Q: What are the target and the starting design?

A: The target is profilin from Carpediemonas membranifera, and the design is an 83-residue helical minibinder. All structures and changes in binding described here come from computer predictions, with nothing measured at the bench.

Q: These are the two chains.

Target: MSWQEYVDVQLLSTGTLRHAAILGHAGDVWATSNGFNIDQAEIAKIIKGHDDFSILQTGGLTLNGMKYTFIRGDDKTLYMKKLTNGVFLRKTQQAIIVGVHDDQQVPEPAALTVAKLGDYLESVGY

Starting binder: SNNAPPEDEIDYLIIMGGVILPKEIEGKRRLKEVRKSGDKQKQINALEDLAKKYREKYPDNKQAQTFVDIMLDTAEKLKKELQ

Structure prediction before any mutation:
């Protein structure tokens, strides 16, 4: 299964996410949903933010033209919001899974979709 | 600060509690109830009670222990708002 198939099938086809992407820790985009663009500066901020929440707490994070406020996170998953829009950022050994929901999705199923793929990638060394 | 209100951290705990602690249905329901109530003291009490329970129930689950630390930190933020 290609990385784009993970985005299209495992993430988007669930109907729980508006946008999705899979990023490498080197700042590269492995796959992304149509119309969802993440540049290298944003990826670097996500990576640093997993290690130090203060970076996201003070400056937020702009993804695809929308600025999100940091809510909370643990060592694996961060959650950020702008009104009814939210983003889950799940870090694995080699990747970061990005899942965006809007007001047409419920946040709990969105979180589970991202976590299921993240746990799978972790289990196979990714 | 520019941080989200601590009540929004309860939303995170409800959401991620379903992922990290899927069997803790009653704890999740209690958090939803106190979140909806808007009562900060009830929110503090629920967070501290559940954190104590989960720390004892999941002693070897590192992700659960981090989750417990977040619950207690959120409770402390709420206490500061009452002062």
């Amino acid at each position: 299964m290609s990385w784009q198939e993970y985005v299209d099938v495992q993430l988007l086809s669930t109907g729980t996410l508006r946008h999705a992407a899979i990023l490498g820790h080197a700042g590269d985009v492995w796959a992304t949903s149509n119309g969802f663009n993440i540049d290298q500066a944003e990826i670097a901020k996500i990576i640093k933010g997993h290690d130090d929440f203060s970076i996201l707490q003070t400056g937020g994070l702009t993804l695809n033209g929308m600025k999100y406020t940091f809510i909370r996170g643990d060592d694996k998953t961060l959650y950020m919001k702008k009104l009814t829009n939210g983003v889950f950022l799940r870090k694995t050994q080699q990747a970061i899974i990005v899942g965006v929901h809007d007001d047409q999705q419920v946040p709990e199923p969105a979180a589970l979709t991202v976590a299921k793929l993240g746990d799978y990638l972790e289990s196979v060394g990714y | 600060s520019n941080n989200a209100p601590p009540e929004d951290e309860i939303d995170y705990l409800i959401i991620m509690g379903g992922v990290i602690l899927p069997k803790e249905i009653e704890g999740k329901r209690r958090l939803k109830e106190v979140r909806k109530s808007g009562d900060k003291q009830k929110q503090i009490n629920a967070l501290e009670d559940l954190a104590k329970k989960y720390r004892e129930k999941y002693p070897d689950n590192k992700q659960a222990q981090t989750f417990v630390d977040i619950m207690l930190d959120t409770a402390e933020k709420l206490k500061k708002e009452l002062q």

How do they fit together?

A: The binder's first helix lies across profilin's strands, meeting target Ile71, Arg72, Tyr79 and Phe88, and reaches a target helix at Ala111 and Leu112. Its fourth helix sits by target Arg72 and the loop at Asp74, while its second helix approaches target Glu108.

Q: Binder Asp8, in the first helix, rests against target Ile71. What does Asp8Ser do?

A: It is predicted to diminish binding sharply, leaving no reliable docked arrangement. Serine is shorter, uncharged and less favorable in a helix, and any of these differences could matter.

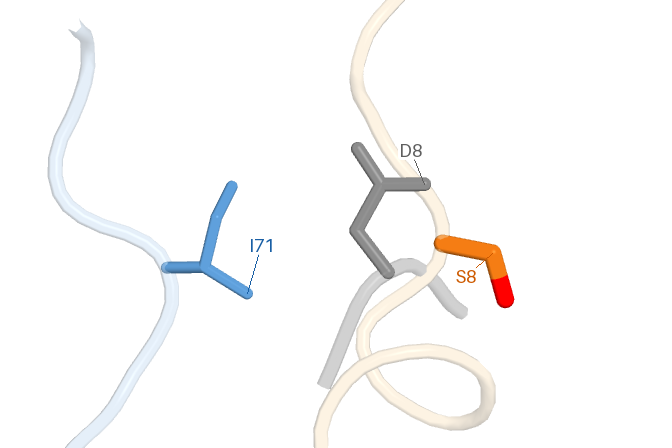
Asp8Ser beside target Ile71, overlaid on the earlier pose, with the old side chain gray, the new one orange and target residues blue. In every panel, a dashed line is a polar contact in that particular model; the text counts only contacts that most of the models share.

Q: Further along that helix, Met16 touches target Thr77. How does Met16Tyr fare?

A: Predicted binding diminishes greatly, and the binder has no convincing placement. Methionine is slender and flexible, so a rigid ring may not fit the same space.

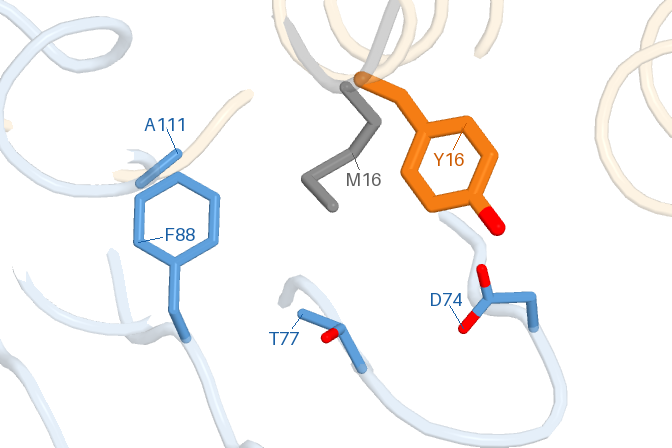
Met16Tyr on the earlier pose, with target Asp74, Thr77, Phe88 and Ala111.

Q: Binder Tyr12 lies against target Arg72, Gly73 and Tyr79 and hydrogen-bonds to the backbone of Asp74. What about Tyr12Phe?

A: This mutation is predicted to diminish binding severely, and the pose becomes uncertain. Only the hydroxyl is removed, which suggests that the site wants a polar tip on the ring.

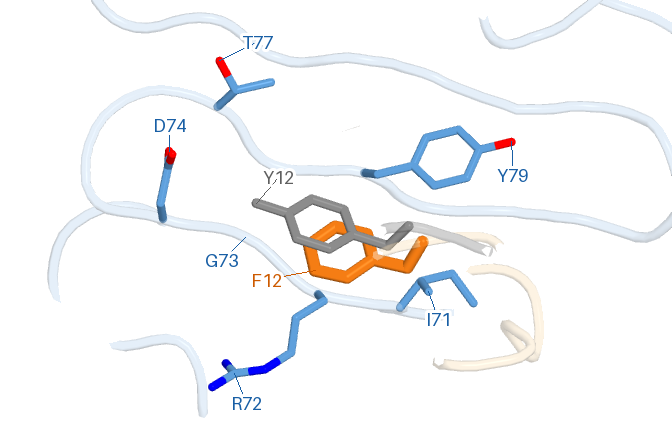
Tyr12Phe on the earlier pose, with target Ile71 through Asp74, Thr77 and Tyr79.

Q: Binder Val19 nestles against target Ala111 and Leu112, and Thr66 in the fourth helix grazes target Asp74. What happens with Val19Lys+Thr66Ser?

A: Together they are predicted to diminish binding by a wide margin. The binder shifts: Lys19 only brushes target Asp119, Ser66 has no lasting partner, and binder Ala4 and Asp8 leave target Ile71. A charge on a hydrophobic patch is a plausible cause, though the mutations are not separated.

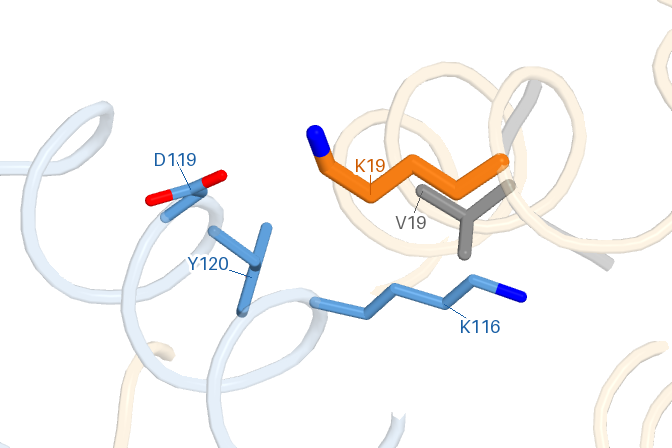
Val19Lys with the old binder laid onto the new pose, near target Lys116, Asp119 and Tyr120.

Q: Asn61 sits in a binder loop with no stable hold on profilin. What comes of Asn61Asp?

A: It is predicted to boost binding, and this variant becomes the baseline. Asp61 also stays clear of the target, while binder Ser1 gains a backbone hydrogen bond with target Thr58. The contacts offer no direct explanation, although aspartate just before a helix can stabilize its first turn.

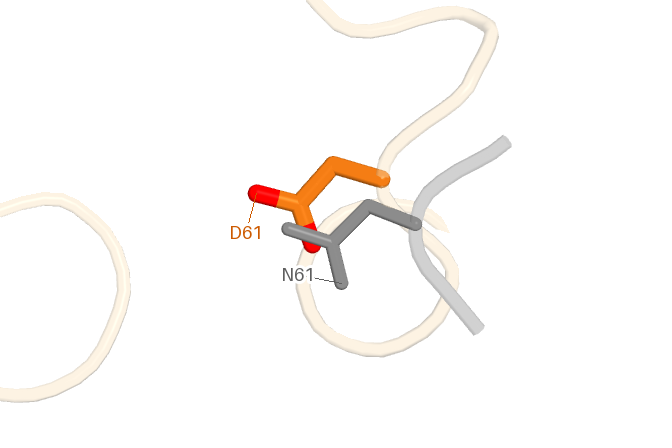
Asn61Asp, with no target residue near enough to draw.

Q: Ser1 now leans on target Thr58 as well as bonding to it, while Gly18 in the first helix has no regular partner. What of Ser1Phe+Gly18Pro?

A: Binding is expected to diminish drastically, with no dependable pose. Proline lacks the backbone NH a helix needs and could distort the main binding helix, but the bulky Phe1 may share the blame.

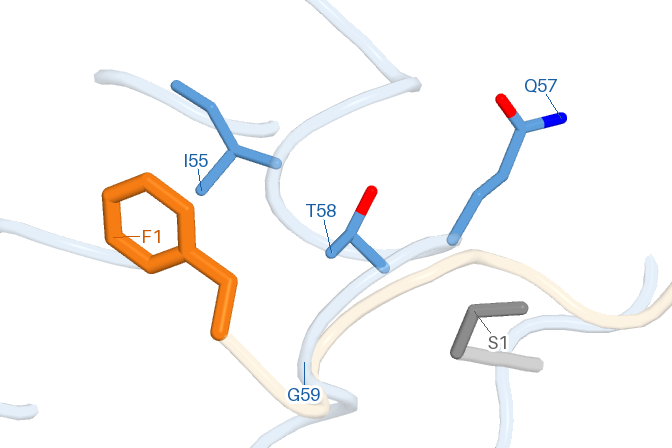
Ser1Phe on the earlier pose, with target Ile55, Gln57, Thr58 and Gly59.

Q: Gln63, in the fourth helix, skims target Asp74 and Lys76. How does Gln63Arg compare with the baseline?

A: The prediction is a boost to binding, so Arg63 is carried forward. It forms a salt bridge with target Asp74 and lies along Lys76, and binder Val19 gains contact with target Ala115. Pairing with the acidic loop apparently outweighs approaching the positive target Arg90.

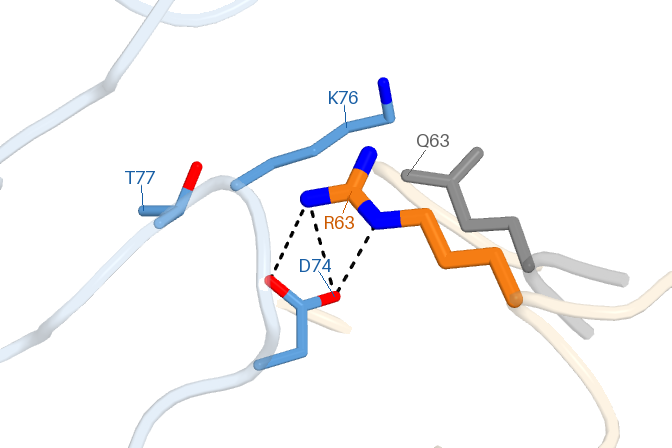
Gln63Arg with target Asp74, Lys76 and Thr77.

Q: Leu82, near the binder's C-terminus, makes no sustained target contact. Does Leu82Ile matter?

A: Predicted binding is essentially unchanged, and the baseline keeps leucine. Ile82 is also off the interface, which probably explains the tolerance.

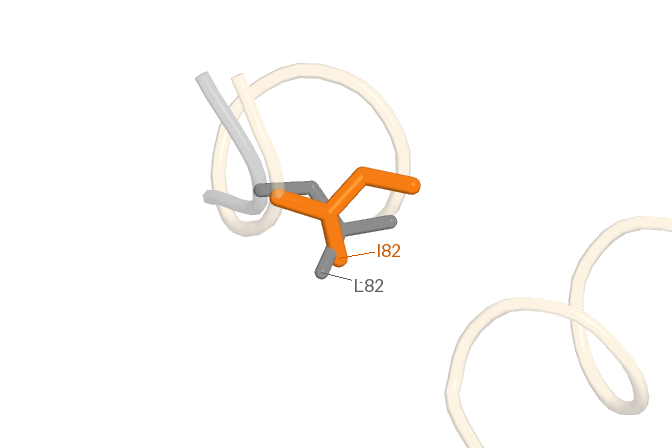
Leu82Ile, with no target residue in drawing range.

Q: Binder Lys28 has a salt bridge to target Glu108, and binder Asp73 has one to target Arg72. What does Lys28Arg+Asp73Gly do?

A: The pair is predicted to diminish binding and is not kept. Neither new residue holds on to the target. Glycine removes the charge facing Arg72 and may loosen the fourth helix, but this variant cannot apportion the loss.

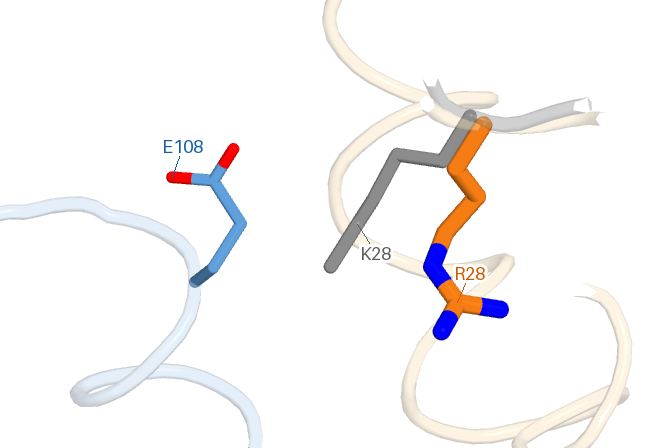
Lys28Arg beside target Glu108.

Q: Pro5, in the binder's opening loop, has no consistent target contact, while Glu9 lies against target Arg72 and forms a salt bridge with it. How about Pro5Ala+Glu9Val?

A: This combination is predicted to boost binding, and both mutations join the baseline. Ala5 stays off the target, and Val9 still touches Arg72 without the salt bridge. Binder Lys62 now pairs with target Asp75, and Thr66 settles against target Asp74. The fourth helix may be better seated, though neither mutation can be credited alone.

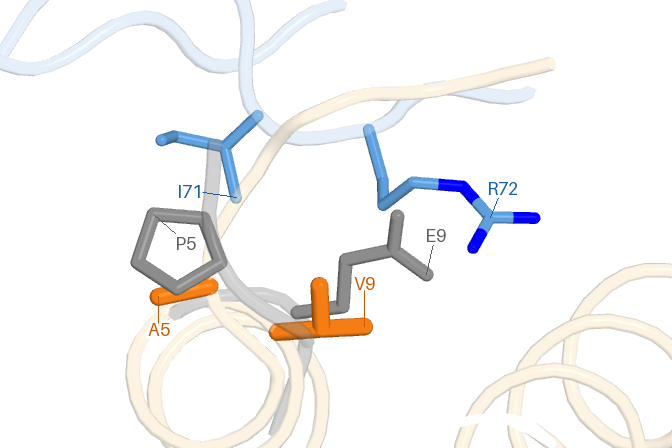
Pro5Ala+Glu9Val with target Ile71 and Arg72.

Q: In this baseline, Lys32 of the second helix forms a salt bridge with target Glu108. What is the effect of Lys32Arg?

A: Little changes in predicted binding, so lysine stays. Arg32 makes the same bridge, suggesting that either positive side chain serves.

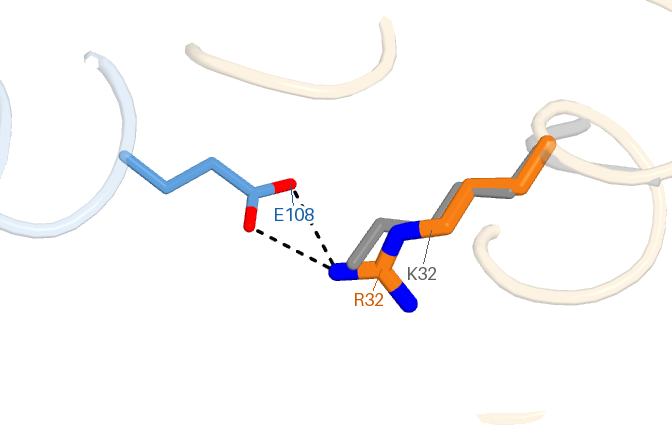
Lys32Arg beside target Glu108.

Q: Binder Arg63 contacts target Asp74 and Lys76, pairing its charge with Asp74 while close to Arg90. What happens with Arg63Trp?

A: Tryptophan is predicted to diminish binding, and arginine remains. Trp63 still touches Asp74 and Lys76 and hydrogen-bonds to target Asp75, but the salt bridge is gone. Since arginine also outperforms glutamine, positive charge seems more useful here than bulk or hydrogen bonding.

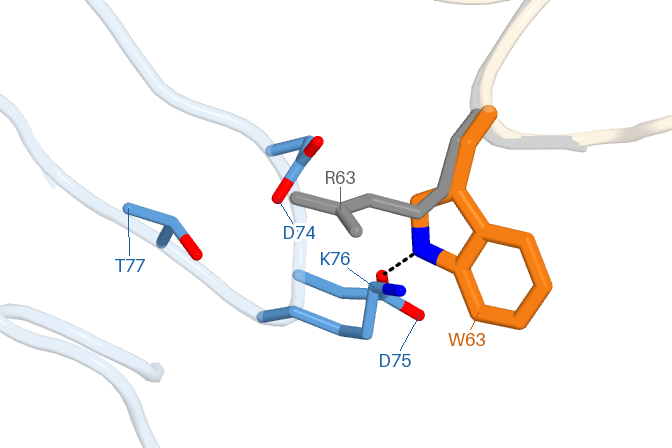
Arg63Trp with target Asp74, Asp75, Lys76 and Thr77.

Q: By now binder Lys28 makes only glancing contact with target Glu108. What does Lys28Glu bring?

A: Binding is predicted to stay about level, and the mutation is not adopted. Glu28 has no steady partner, and binder Lys32 may already satisfy Glu108. This tolerance casts suspicion on Asp73Gly in the earlier pair, although the baseline has since changed.

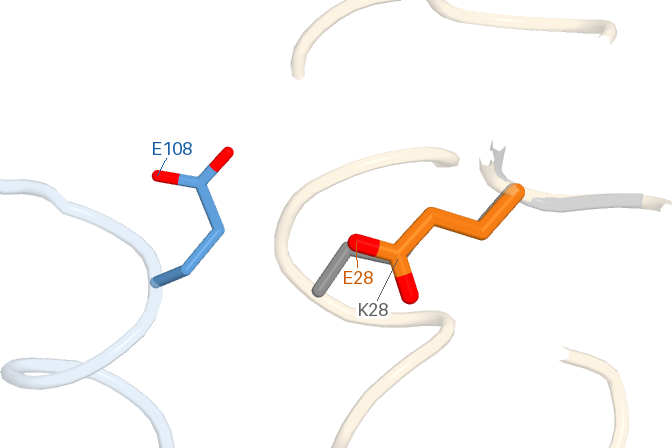
Lys28Glu beside target Glu108.

Q: Ile70, in the fourth helix, presses against target Arg72. How does Ile70Leu do?

A: The swap is predicted to diminish binding, so the baseline stands. Leu70 still meets Arg72, but binder Val9 loses that contact, Lys62 loses its bridge to target Asp75, and Arg63 is no longer near target Arg90. Isoleucine's branching close to the backbone may help set how the helices sit.

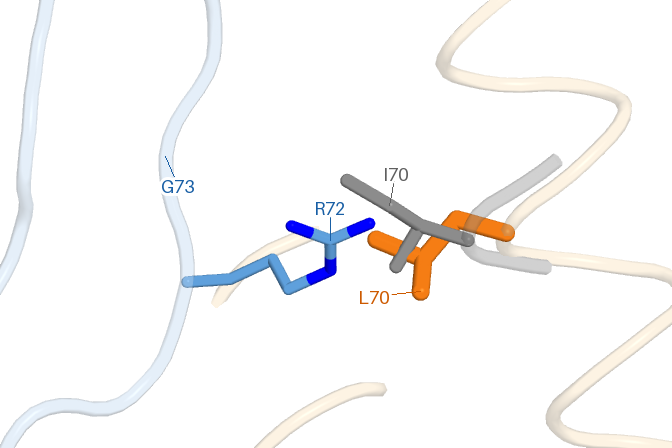
Ile70Leu with target Arg72 and Gly73.

Q: Ile25, in the second helix, has no persistent contact with profilin. What about Ile25Pro?

A: No real change in binding is predicted, and isoleucine is retained. Pro25 does not engage the target either. It lies near the start of its helix, where proline is usually easier to accommodate.

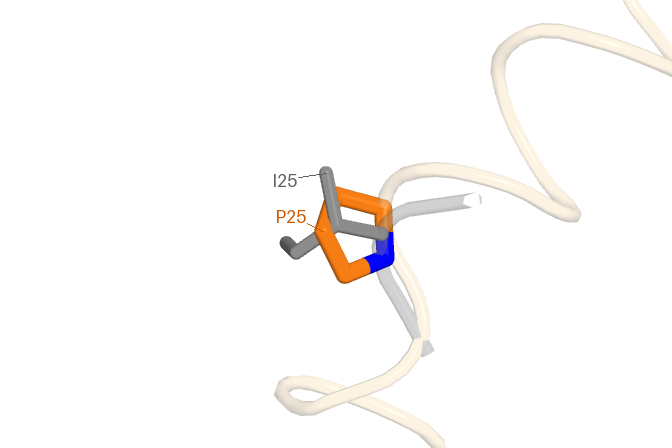
Ile25Pro, with no target residue close enough to show.

Q: Binder Asn2 hydrogen-bonds to the backbone of target Ile71 and touches Arg72. What follows from Asn2Gln?

A: Predicted binding holds roughly steady, and the baseline keeps asparagine. Gln2 gives up those contacts and just grazes target Gln57, so this end of the chain probably contributes little.

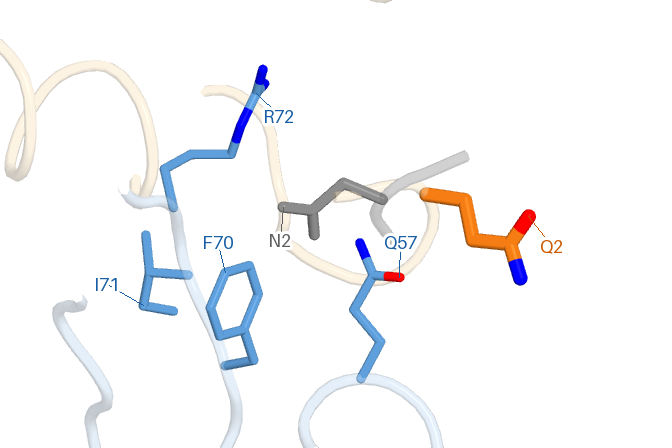
Asn2Gln with target Gln57, Phe70, Ile71 and Arg72.

Q: Binder Tyr12 currently lies against target Arg72, Gly73 and Tyr79. What does Tyr12Leu do?

A: It is predicted to diminish binding steeply. Leu12 touches target Ile71, Arg72 and Tyr79 but misses Gly73, and binder Ile15 loses contact with Tyr79. Given the phenylalanine result, the site seems to need tyrosine's full reach and polar tip, even though this baseline lacks a steady hydrogen bond to Asp74.

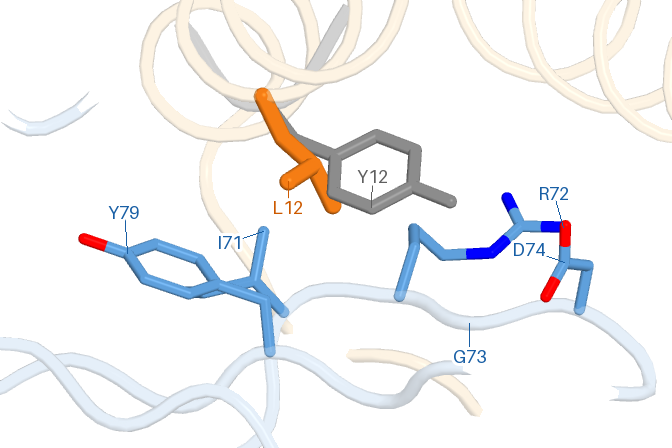
Tyr12Leu with target Ile71 through Asp74 and Tyr79.

Q: Binder Asp8 now has a salt bridge to target Lys81 besides touching Ile71. How does Asp8Ser fare on this baseline?

A: Binding is again predicted to diminish heavily, with no trustworthy pose. Serine cannot supply that bridge, but it also fares badly in the starting design, where the bridge is not evident, so aspartate's shape may count along with its charge.

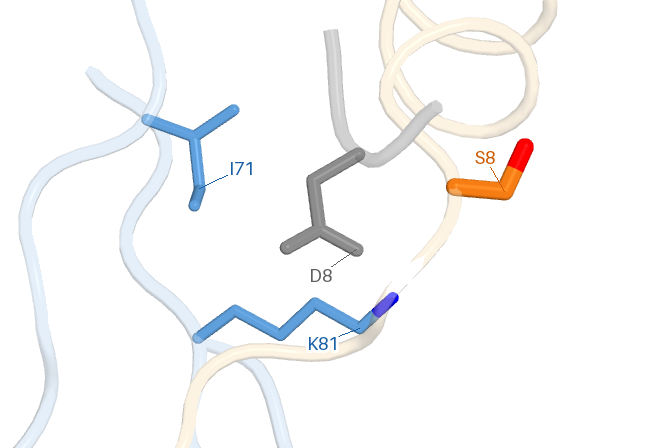
Asp8Ser on the earlier pose, with target Ile71 and Lys81.

Q: Which design comes out best overall?

A: The one carrying Pro5Ala+Glu9Val+Asn61Asp+Gln63Arg. It is predicted to bind far better than the starting design, with a confidently modelled interface.

Final binder: SNNAAPEDVIDYLIIMGGVILPKEIEGKRRLKEVRKSGDKQKQINALEDLAKKYREKYPDDKRAQTFVDIMLDTAEKLKKELQ

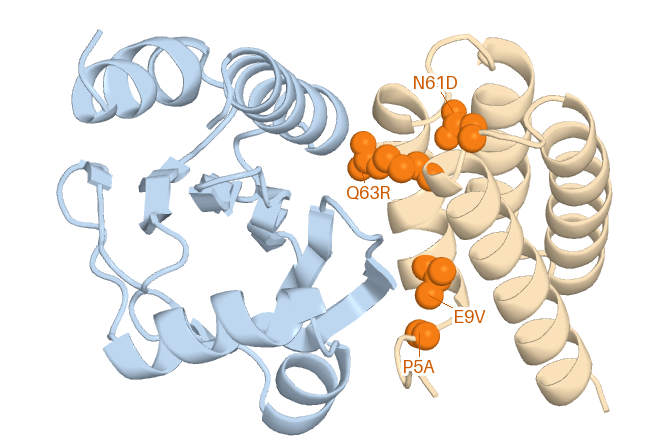
The final complex, with the target pale blue, the binder pale orange and side chains that differ from the start as orange spheres.

Q: What does this target want from a binder?

A: The predictions favor a first helix with aspartate at position 8, facing target Ile71 and Lys81, tyrosine at 12 over target Arg72, Gly73 and Tyr79, and flexible methionine at 16 against target Thr77 and Phe88. Hydrophobic Ile15 and Val19 extend that face toward target Pro107, Ala111, Leu112 and Ala115, though neither is varied alone.

Around this core, they favor arginine at binder position 63 for target Asp74, isoleucine at 70 against target Arg72, and aspartate at 61 just off the interface. The modelled rim also pairs binder Asp11 with target Lys81, Lys62 with Asp75, Asp73 with Arg72, and either lysine or arginine at 32 with Glu108. Binder positions 2, 25, 28 and 82 tolerate the single changes tried.

The predictions argue against serine at 8, phenylalanine or leucine at 12, tyrosine at 16, tryptophan at 63 and leucine at 70. Less certainly, because they appear only in paired mutations, they also argue against a charge at 19, proline at 18 and glycine at 73.